# Editing a nanobody against a YlxR domain-containing protein

The target was a YlxR domain-containing protein from Prochlorococcus.

Target sequence: MIQQRPVLRICISCRKTYDRKNLLKITKDHKQGIMFHKGMGRSAYICKSNKCYSDSKIKKKLQKALKTFLEPQFIEIFEKEITSYNDYPIEGI

Starting nanobody, numbered sequentially along the chain: QVQLQESGGGLVQAGGSLRLSCAVSGITISRYLFYWYRQAPGKQRELVAIIGTAGVTAYADSAKGRFTISRDNTKNTVYLQMDNLKPEDTAVYYCNADNRYGDYWGQGTQVTVSS

Backbone model:
Amino acid sequence: MIQQRPVLRICISCRKTYDRKNLLKITKDHKQGIMFHKGMGRSAYICKSNKCYSDSKIKKKLQKALKTFLEPQFIEIFEKEITSYNDYPIEGI
Amino acid sequence: QVQLQESGGGLVQAGGSLRLSCAVSGITISRYLFYWYRQAPGKQRELVAIIGTAGVTAYADSAKGRFTISRDNTKNTVYLQMDNLKPEDTAVYYCNADNRYGDYWGQGTQVTVSS
């Protein structure tokens, strides 16, 4: 039996390592712009910890990690998604 | 089997309006972000609009002030209202739903804006 290894990423807020599946991903796709959960290019990851939700420096950390300015509308989507997050879509229901 | 089916495209004169619909089956849309993308012949696919699970919206510069993305969770449908259409809006428009576990695409609907 071949066991798949988890893909590990560092949360930009707490700097702890998590399975990527447990992190919110935001990407600066060089062709399509800002994307969530997908995309090719510079990416940043944040865990669903209360400490990381309330990180007052999260906008600065995201912009530095993505090497881009983030318009307020994208920051607002990001903040709402991290606080109102649903972990698992039930396909077929 | 998750399906996203776009509709509402067609031929329209410049200055006109169209409302695109993205009817979704196989998932409940309330837990997904939705995007509209468009792709003109010979060009790269580009973002038009995003709507988050909490209803917050974002638009590409080319769409701001003219296009409105919305969702109706009771009808399991996402919309793109396109007003003051221009010939450069001519493209295939794609509905996309994603979250951390799923990334689903429709087959697209053609919008053609004549001058």

All structures and binding outcomes here were predicted by computer, and none was measured in an assay.

## Variant 1: Y32V, Y101I and Y104M

Y32V in CDR1, with Y101I and Y104M in CDR3, ranked worse than the starting design, which remained the reference, the best design so far. Binder Tyr101 had grazed target Tyr88 and Pro89, and binder Tyr104 had brushed target Glu91. None of the replacements made a steady contact. Elsewhere, binder Asp98 lost its salt bridge to target Lys38, and binder Arg100 its hydrogen bond to target Tyr85, so the tyrosines may have helped position CDR3.

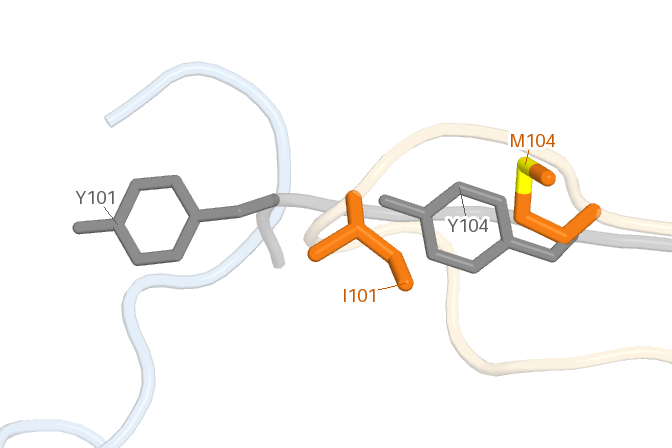
Y101I and Y104M, with the old binder overlaid on the new pose: old side chains are gray, new ones orange, and target residues, blue when present, are too distant to draw. Each close-up shows one of several predicted models, with close polar atoms joined by dashes; the text follows the consensus of the predictions, so the two can differ.

## Variant 2: R31Y and V56A

With R31Y in CDR1 and V56A in CDR2, the design ranked better and became the reference. Binder Arg31 had only skimmed target Tyr88 and Ile90, and the new tyrosine had no steady partner. Binder Ala56 lay against the target's helical Glu76 and Ile77, just as valine had. The contacts did not explain the gain, and neither edit could be credited alone.

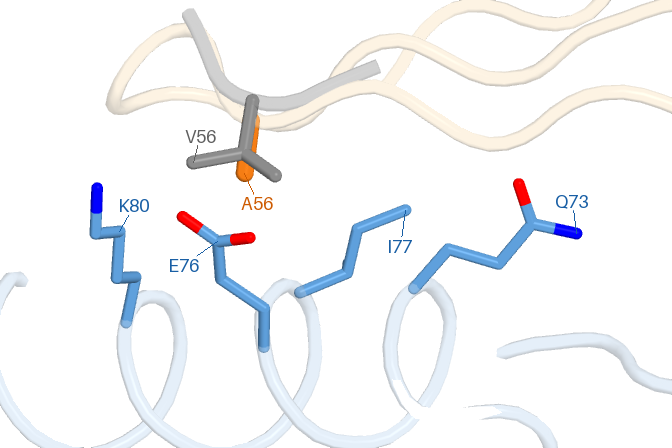
V56A with target Gln73, Glu76, Ile77 and Lys80.

## Variant 3: D98N

The CDR3 edit D98N ranked better and was carried forward. Binder Asp98 had rested against target His37 and Lys38, forming a salt bridge with the lysine. Asn98 stayed against Lys38 and hydrogen-bonded to the backbone of target Phe36. Meanwhile, target Lys38 gained a salt bridge with binder Asp103 and lost its hydrogen bond with binder Tyr35.

Asparagine is about the size of aspartate, but its side chain can donate a hydrogen bond. The gain probably came from engaging the target backbone while another acid paired with the lysine.

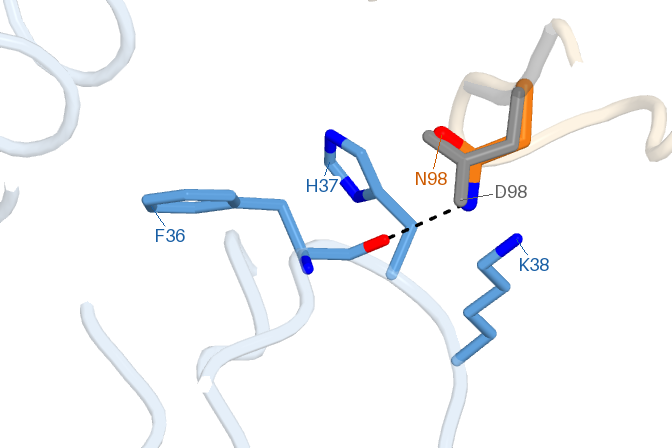
D98N with target Phe36, His37 and Lys38.

## Variant 4: Y31R, A54E and A56V

Combining the reversions Y31R and A56V with A54E in CDR2 gave a design that ranked worse, and the reference stood. By now binder Tyr31 lay against target Tyr88 and Pro89, whereas arginine merely brushed target Glu91. Binder position 54 still touched target Lys80, with no salt bridge from the new glutamate, and position 56 kept its partners. Lost aromatic packing was one plausible cause.

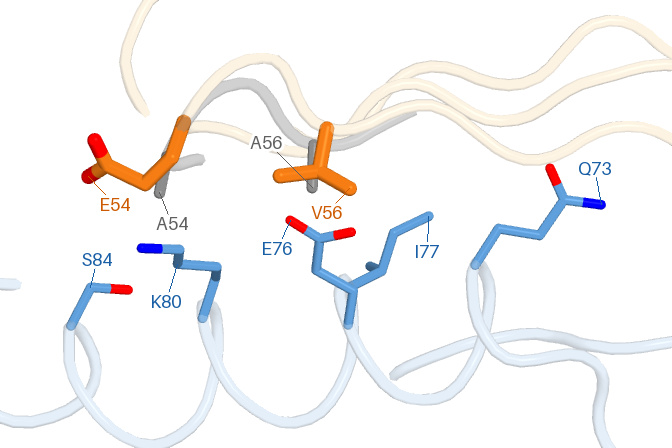
A56V and A54E with target Gln73, Glu76, Ile77, Lys80 and Ser84.

## Variant 5: F34Y, A54Q and Y104W

F34Y, A54Q and Y104W, one edit in each CDR, together ranked better, and all entered the reference. Binder position 34 had no steady contact before or after. Binder Gln54 kept alanine's contact with target Lys80, and its longer, polar side chain also hydrogen-bonded to target Ser84 and Tyr88. Binder Trp104 settled against target Gly92, where tyrosine had made no steady contact.

Binder Val2 also met target Gly92, and binder Thr28 bonded to target Glu91 through backbone and side chain. A wider hold on the target's C-terminal region may have helped, though no edit was isolated.

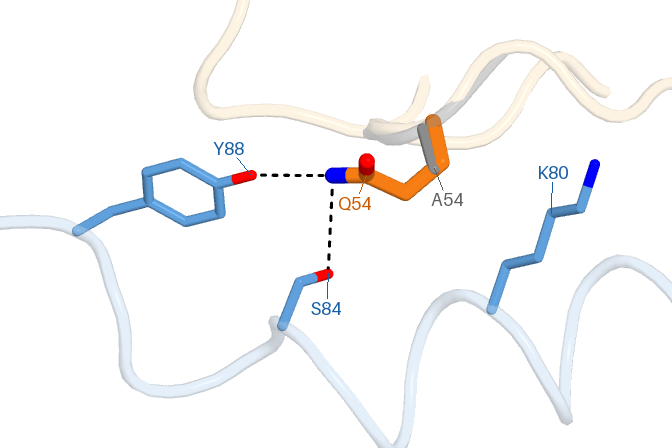
A54Q with target Lys80, Ser84 and Tyr88.

## Variant 6: T28G, T53K and N96F

The variant carrying T28G, T53K and N96F ranked far worse and was discarded. In the reference, the binder's Thr28 (CDR1), Thr53 (CDR2) and Asn96 (CDR3) had hydrogen-bonded to target Glu91, Glu81 and Lys38, respectively. The variant could not be placed reliably on the target, so its contacts were unknown. Replacing these small polar side chains presumably disrupted several anchors at once.

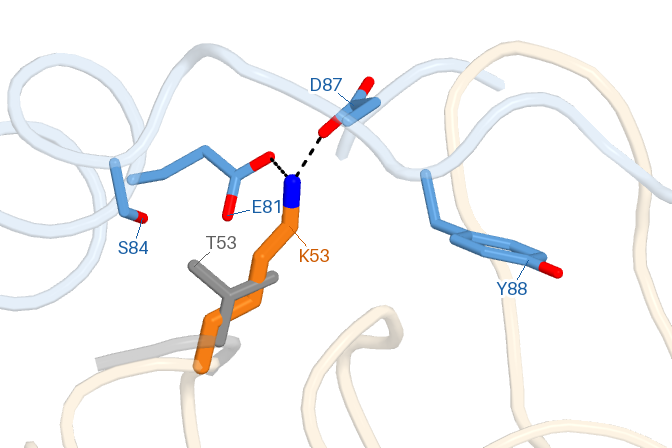
T53K with target Glu81, Ser84, Asp87 and Tyr88.

## Variant 7: T28W, Q54I and N98L

T28W, Q54I and N98L ranked far worse as a set, leaving the reference unchanged. No trustworthy arrangement of the complex emerged. The old binder side chains had bonded to target Glu91, Ser84, Tyr88 and the Phe36 backbone. Isoleucine and leucine side chains cannot hydrogen-bond, and tryptophan is much bulkier than threonine, so lost bonds or crowding could have been responsible.

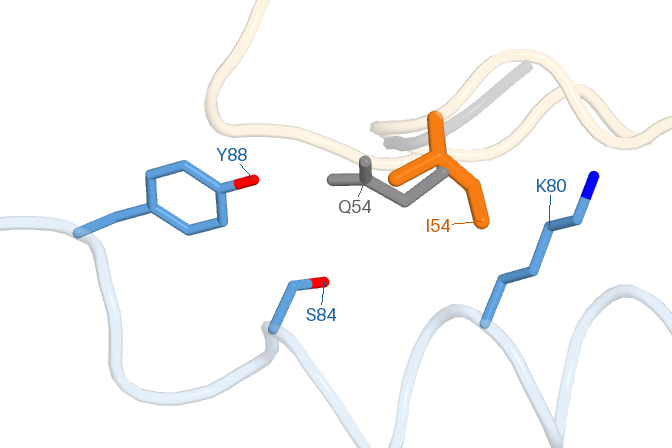
Q54I, overlaid on the earlier design's pose, with target Lys80, Ser84 and Tyr88.

## Variant 8: Y32M

On its own, Y32M in CDR1 ranked worse and was not kept. Binder Tyr32, initially without a steady partner, hydrogen-bonded to target Glu91 in this reference. Methionine made no lasting contact, and the binder's Thr28 and Val2 also let go of target Glu91 and Gly92. The tyrosine, whose hydroxyl suits a carboxylate, seemed to help secure this loop of the target.

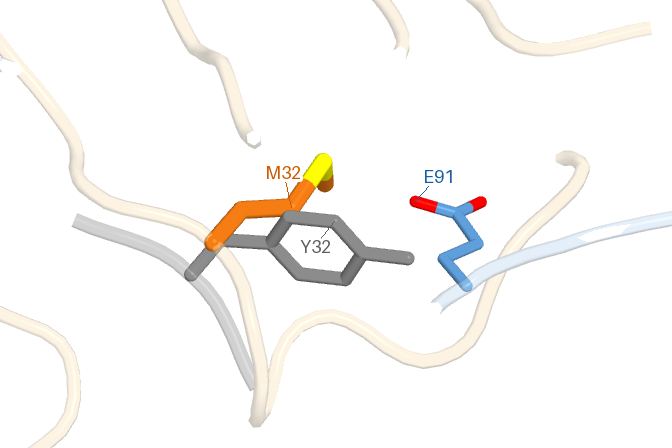
Y32M with target Glu91.

## Variant 9: Y35F and T57S

Pairing Y35F in CDR1 with T57S in CDR2 made the design rank far worse, and both edits were dropped. Binder Tyr35 had bonded to the backbone of target Phe36 and leaned on target Lys38. Phenylalanine, lacking the hydroxyl, simply rested against Phe36. Binder Asn98 lost its own bond to that backbone, and framework Tyr37 parted from target Met35.

Either residue at binder position 57 only grazed target Gln73 and Ile77. The missing tyrosine hydroxyl was therefore the likelier cause, although the edits were not separated.

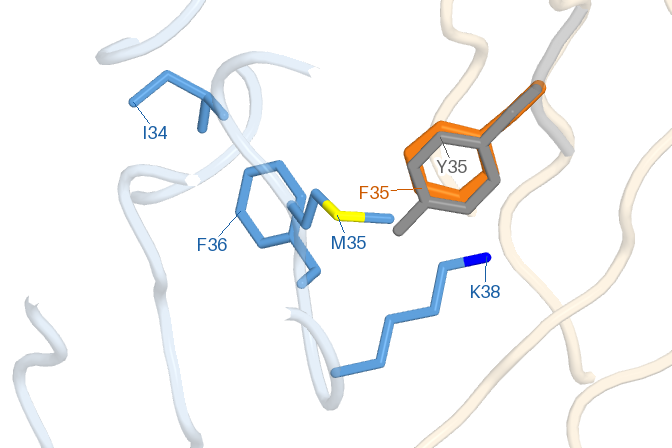
Y35F with target Ile34, Met35, Phe36 and Lys38.

## Variant 10: T53R and W104Y

T53R with the reversion W104Y ranked worse, so the reference was retained. Binder Thr53 had held target Glu81 through backbone and side-chain hydrogen bonds. Arginine formed a salt bridge there instead and bonded to target Ser84, while binder Asn99 and Arg100 gained contact with target Tyr88. Binder Tyr104 only skimmed target Glu91 and Gly92, and binder Val2 lost Gly92. The new contacts apparently did not make up for losing the threonine, the tryptophan or both.

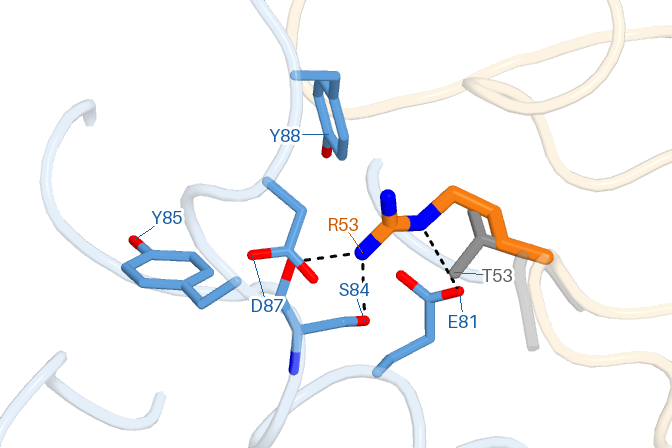
T53R with target Glu81, Ser84, Tyr85, Asp87 and Tyr88.

## Variant 11: N98Q and Y101M

The CDR3 edits N98Q and Y101M ranked far worse and were set aside. Binder Gln98 still touched target Lys38 but lacked asparagine's bond to the Phe36 backbone. Binder Met101 met target Ile90, as tyrosine had. The framework's Tyr37 and Gln44 lost contact with target Met35 and Lys31. Glutamine's extra methylene may have displaced the amide from the target strand, though Y101M could also have contributed.

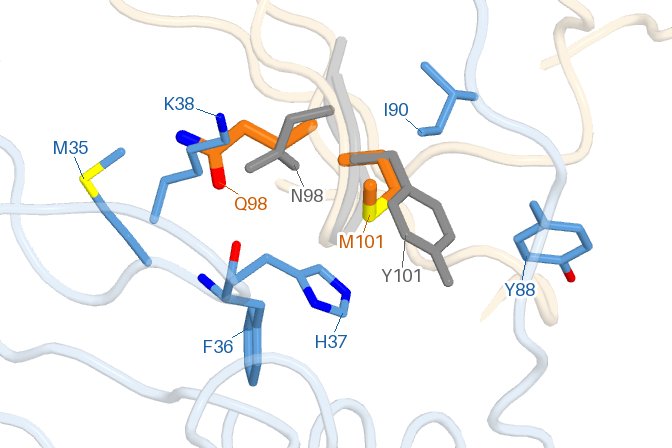
N98Q and Y101M with target Met35, Phe36, His37, Lys38, Tyr88 and Ile90.

## Variant 12: G26Y

With G26Y in CDR1, the design ranked about the same, and the reference kept its glycine. Neither residue made a steady target contact, which probably explained why so large a change in size was tolerated. Binder Thr53 gained a hydrogen bond to target Tyr88 without evident benefit.

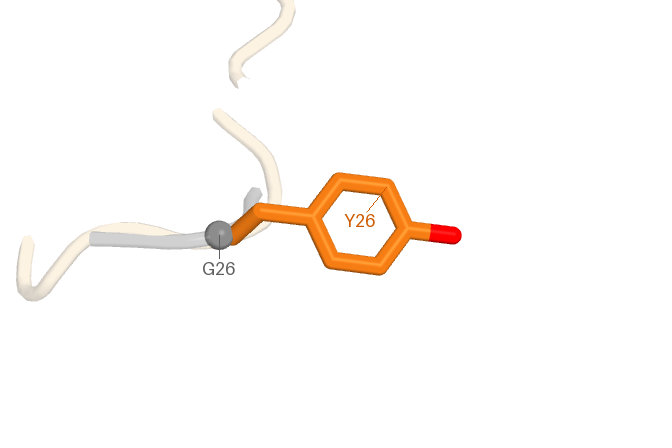
G26Y, with no target residue near enough to draw.

## Variant 13: Y35R

Y35R ranked far worse and was not adopted. Binder Tyr35 had engaged target Lys38 and the Phe36 backbone, whereas the arginine variant had no dependable placement. Its flexible, positive side chain may have been a poor substitute for a rigid ring and hydroxyl, especially beside a lysine.

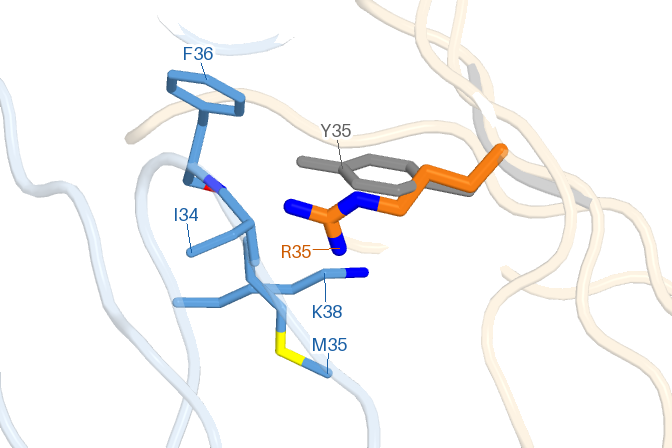
Y35R, overlaid on the earlier design's pose, with target Ile34, Met35, Phe36 and Lys38.

## Variant 14: Y31R and A56V

The reversions Y31R and A56V, this time with no other edit, ranked worse, so the binder kept Tyr31 and Ala56. The tyrosine had lain against target Tyr88, Pro89 and Glu91. Arginine retained Tyr88 and formed a salt bridge with Glu91, but lost Pro89. Binder Val56 touched target Lys80 as well as Glu76 and Ile77.

This agreed with variants 2 and 4. A ring may have suited the target loop better, or alanine the helix, but these positions always changed together.

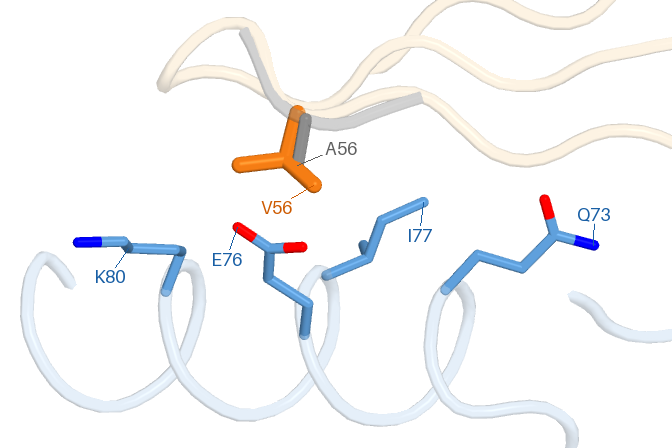
A56V with target Gln73, Glu76, Ile77 and Lys80.

## Variant 15: N98D

Restoring aspartate through N98D ranked worse, and asparagine stayed. Binder Asp98 regained its salt bridge with target Lys38, but the bond from position 98 to the target's Phe36 backbone disappeared, as did binder Asp103's salt bridge. This mirrored variant 3, suggesting that the backbone bond was worth more here than a direct charge pair.

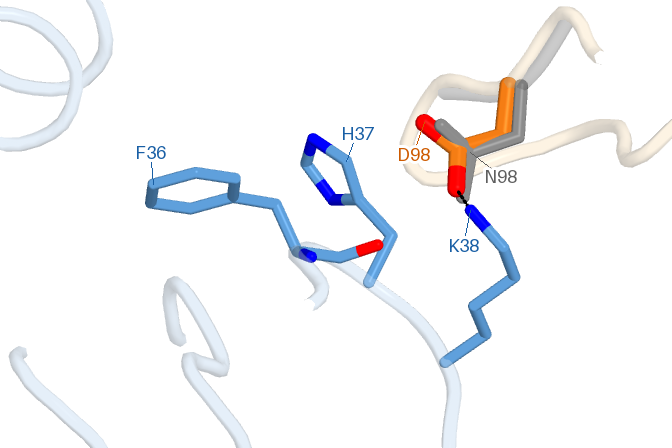
N98D with target Phe36, His37 and Lys38.

## Variant 16: Y35L

The Y35L variant ranked far worse and did not replace the reference. Leucine touched target Phe36 without tyrosine's backbone bond. The binder's Tyr37, Gln44 and Gln54 lost their packing against target Met35, Lys31 and Lys80, while its Ala58 and Trp105 picked up target Ile77 and Gln32. Together with the phenylalanine and arginine variants, this suggested that the site needed a hydroxyl held in place by a ring.

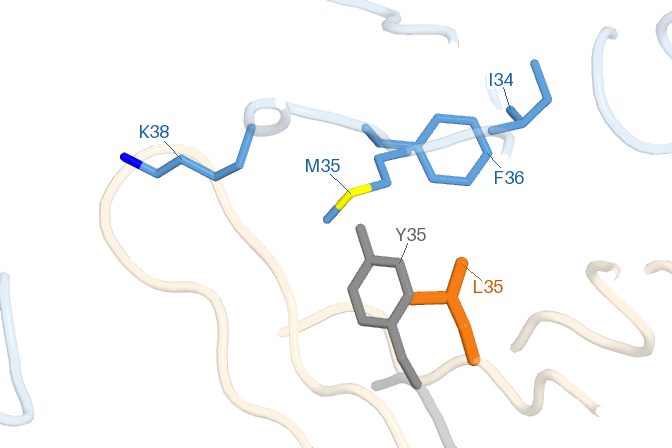
Y35L with target Ile34, Met35, Phe36 and Lys38.

## The resulting design

Variant 5 was the best overall, carrying R31Y, F34Y, A54Q, V56A, D98N and Y104W. It ranked far better than the start, and its interface was predicted with confidence.

Final sequence: QVQLQESGGGLVQAGGSLRLSCAVSGITISYYLYYWYRQAPGKQRELVAIIGTQGATAYADSAKGRFTISRDNTKNTVYLQMDNLKPEDTAVYYCNANNRYGDWWGQGTQVTVSS

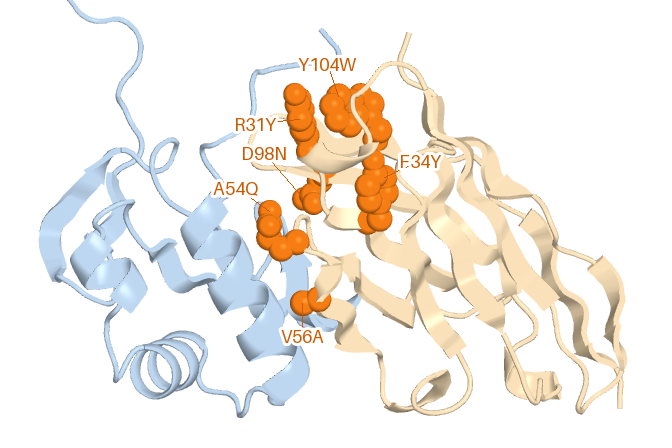
The whole final complex, with the target pale blue, the binder pale orange and side chains that differ from the start as orange spheres.

## What this target wanted from a binder

Around target Phe36 and Lys38, the predictions favored Tyr35 and Asn98 in the binder, both hydrogen-bonding to the strand's backbone and both supported by single edits. Binder Asn96 and Asp103 engaged the lysine.

Along the target helix, the favored design had a small hydroxyl side chain, Thr53, at target Glu81, a longer amide, Gln54, reaching target Ser84, and a compact Ala56 against target Glu76 and Ile77. These preferences came from combined edits and were less certain. Binder Leu33, Leu47 and Ile50 supplied hydrophobic packing but were never varied.

At the target's C-terminal loop, the predictions favored aromatic binder residues: Tyr31 against target Tyr88 and Pro89, Trp104 against Gly92, and Tyr32 joining Thr28 in bonding to Glu91. Of these, only Tyr32 was tested alone.

For predicted binding, the changes to avoid were replacing binder Tyr35 or Tyr32, departing from asparagine at 98, and stripping out several polar anchors together. An added salt bridge was no assurance of improvement when existing hydrogen bonds or aromatic packing were lost with it.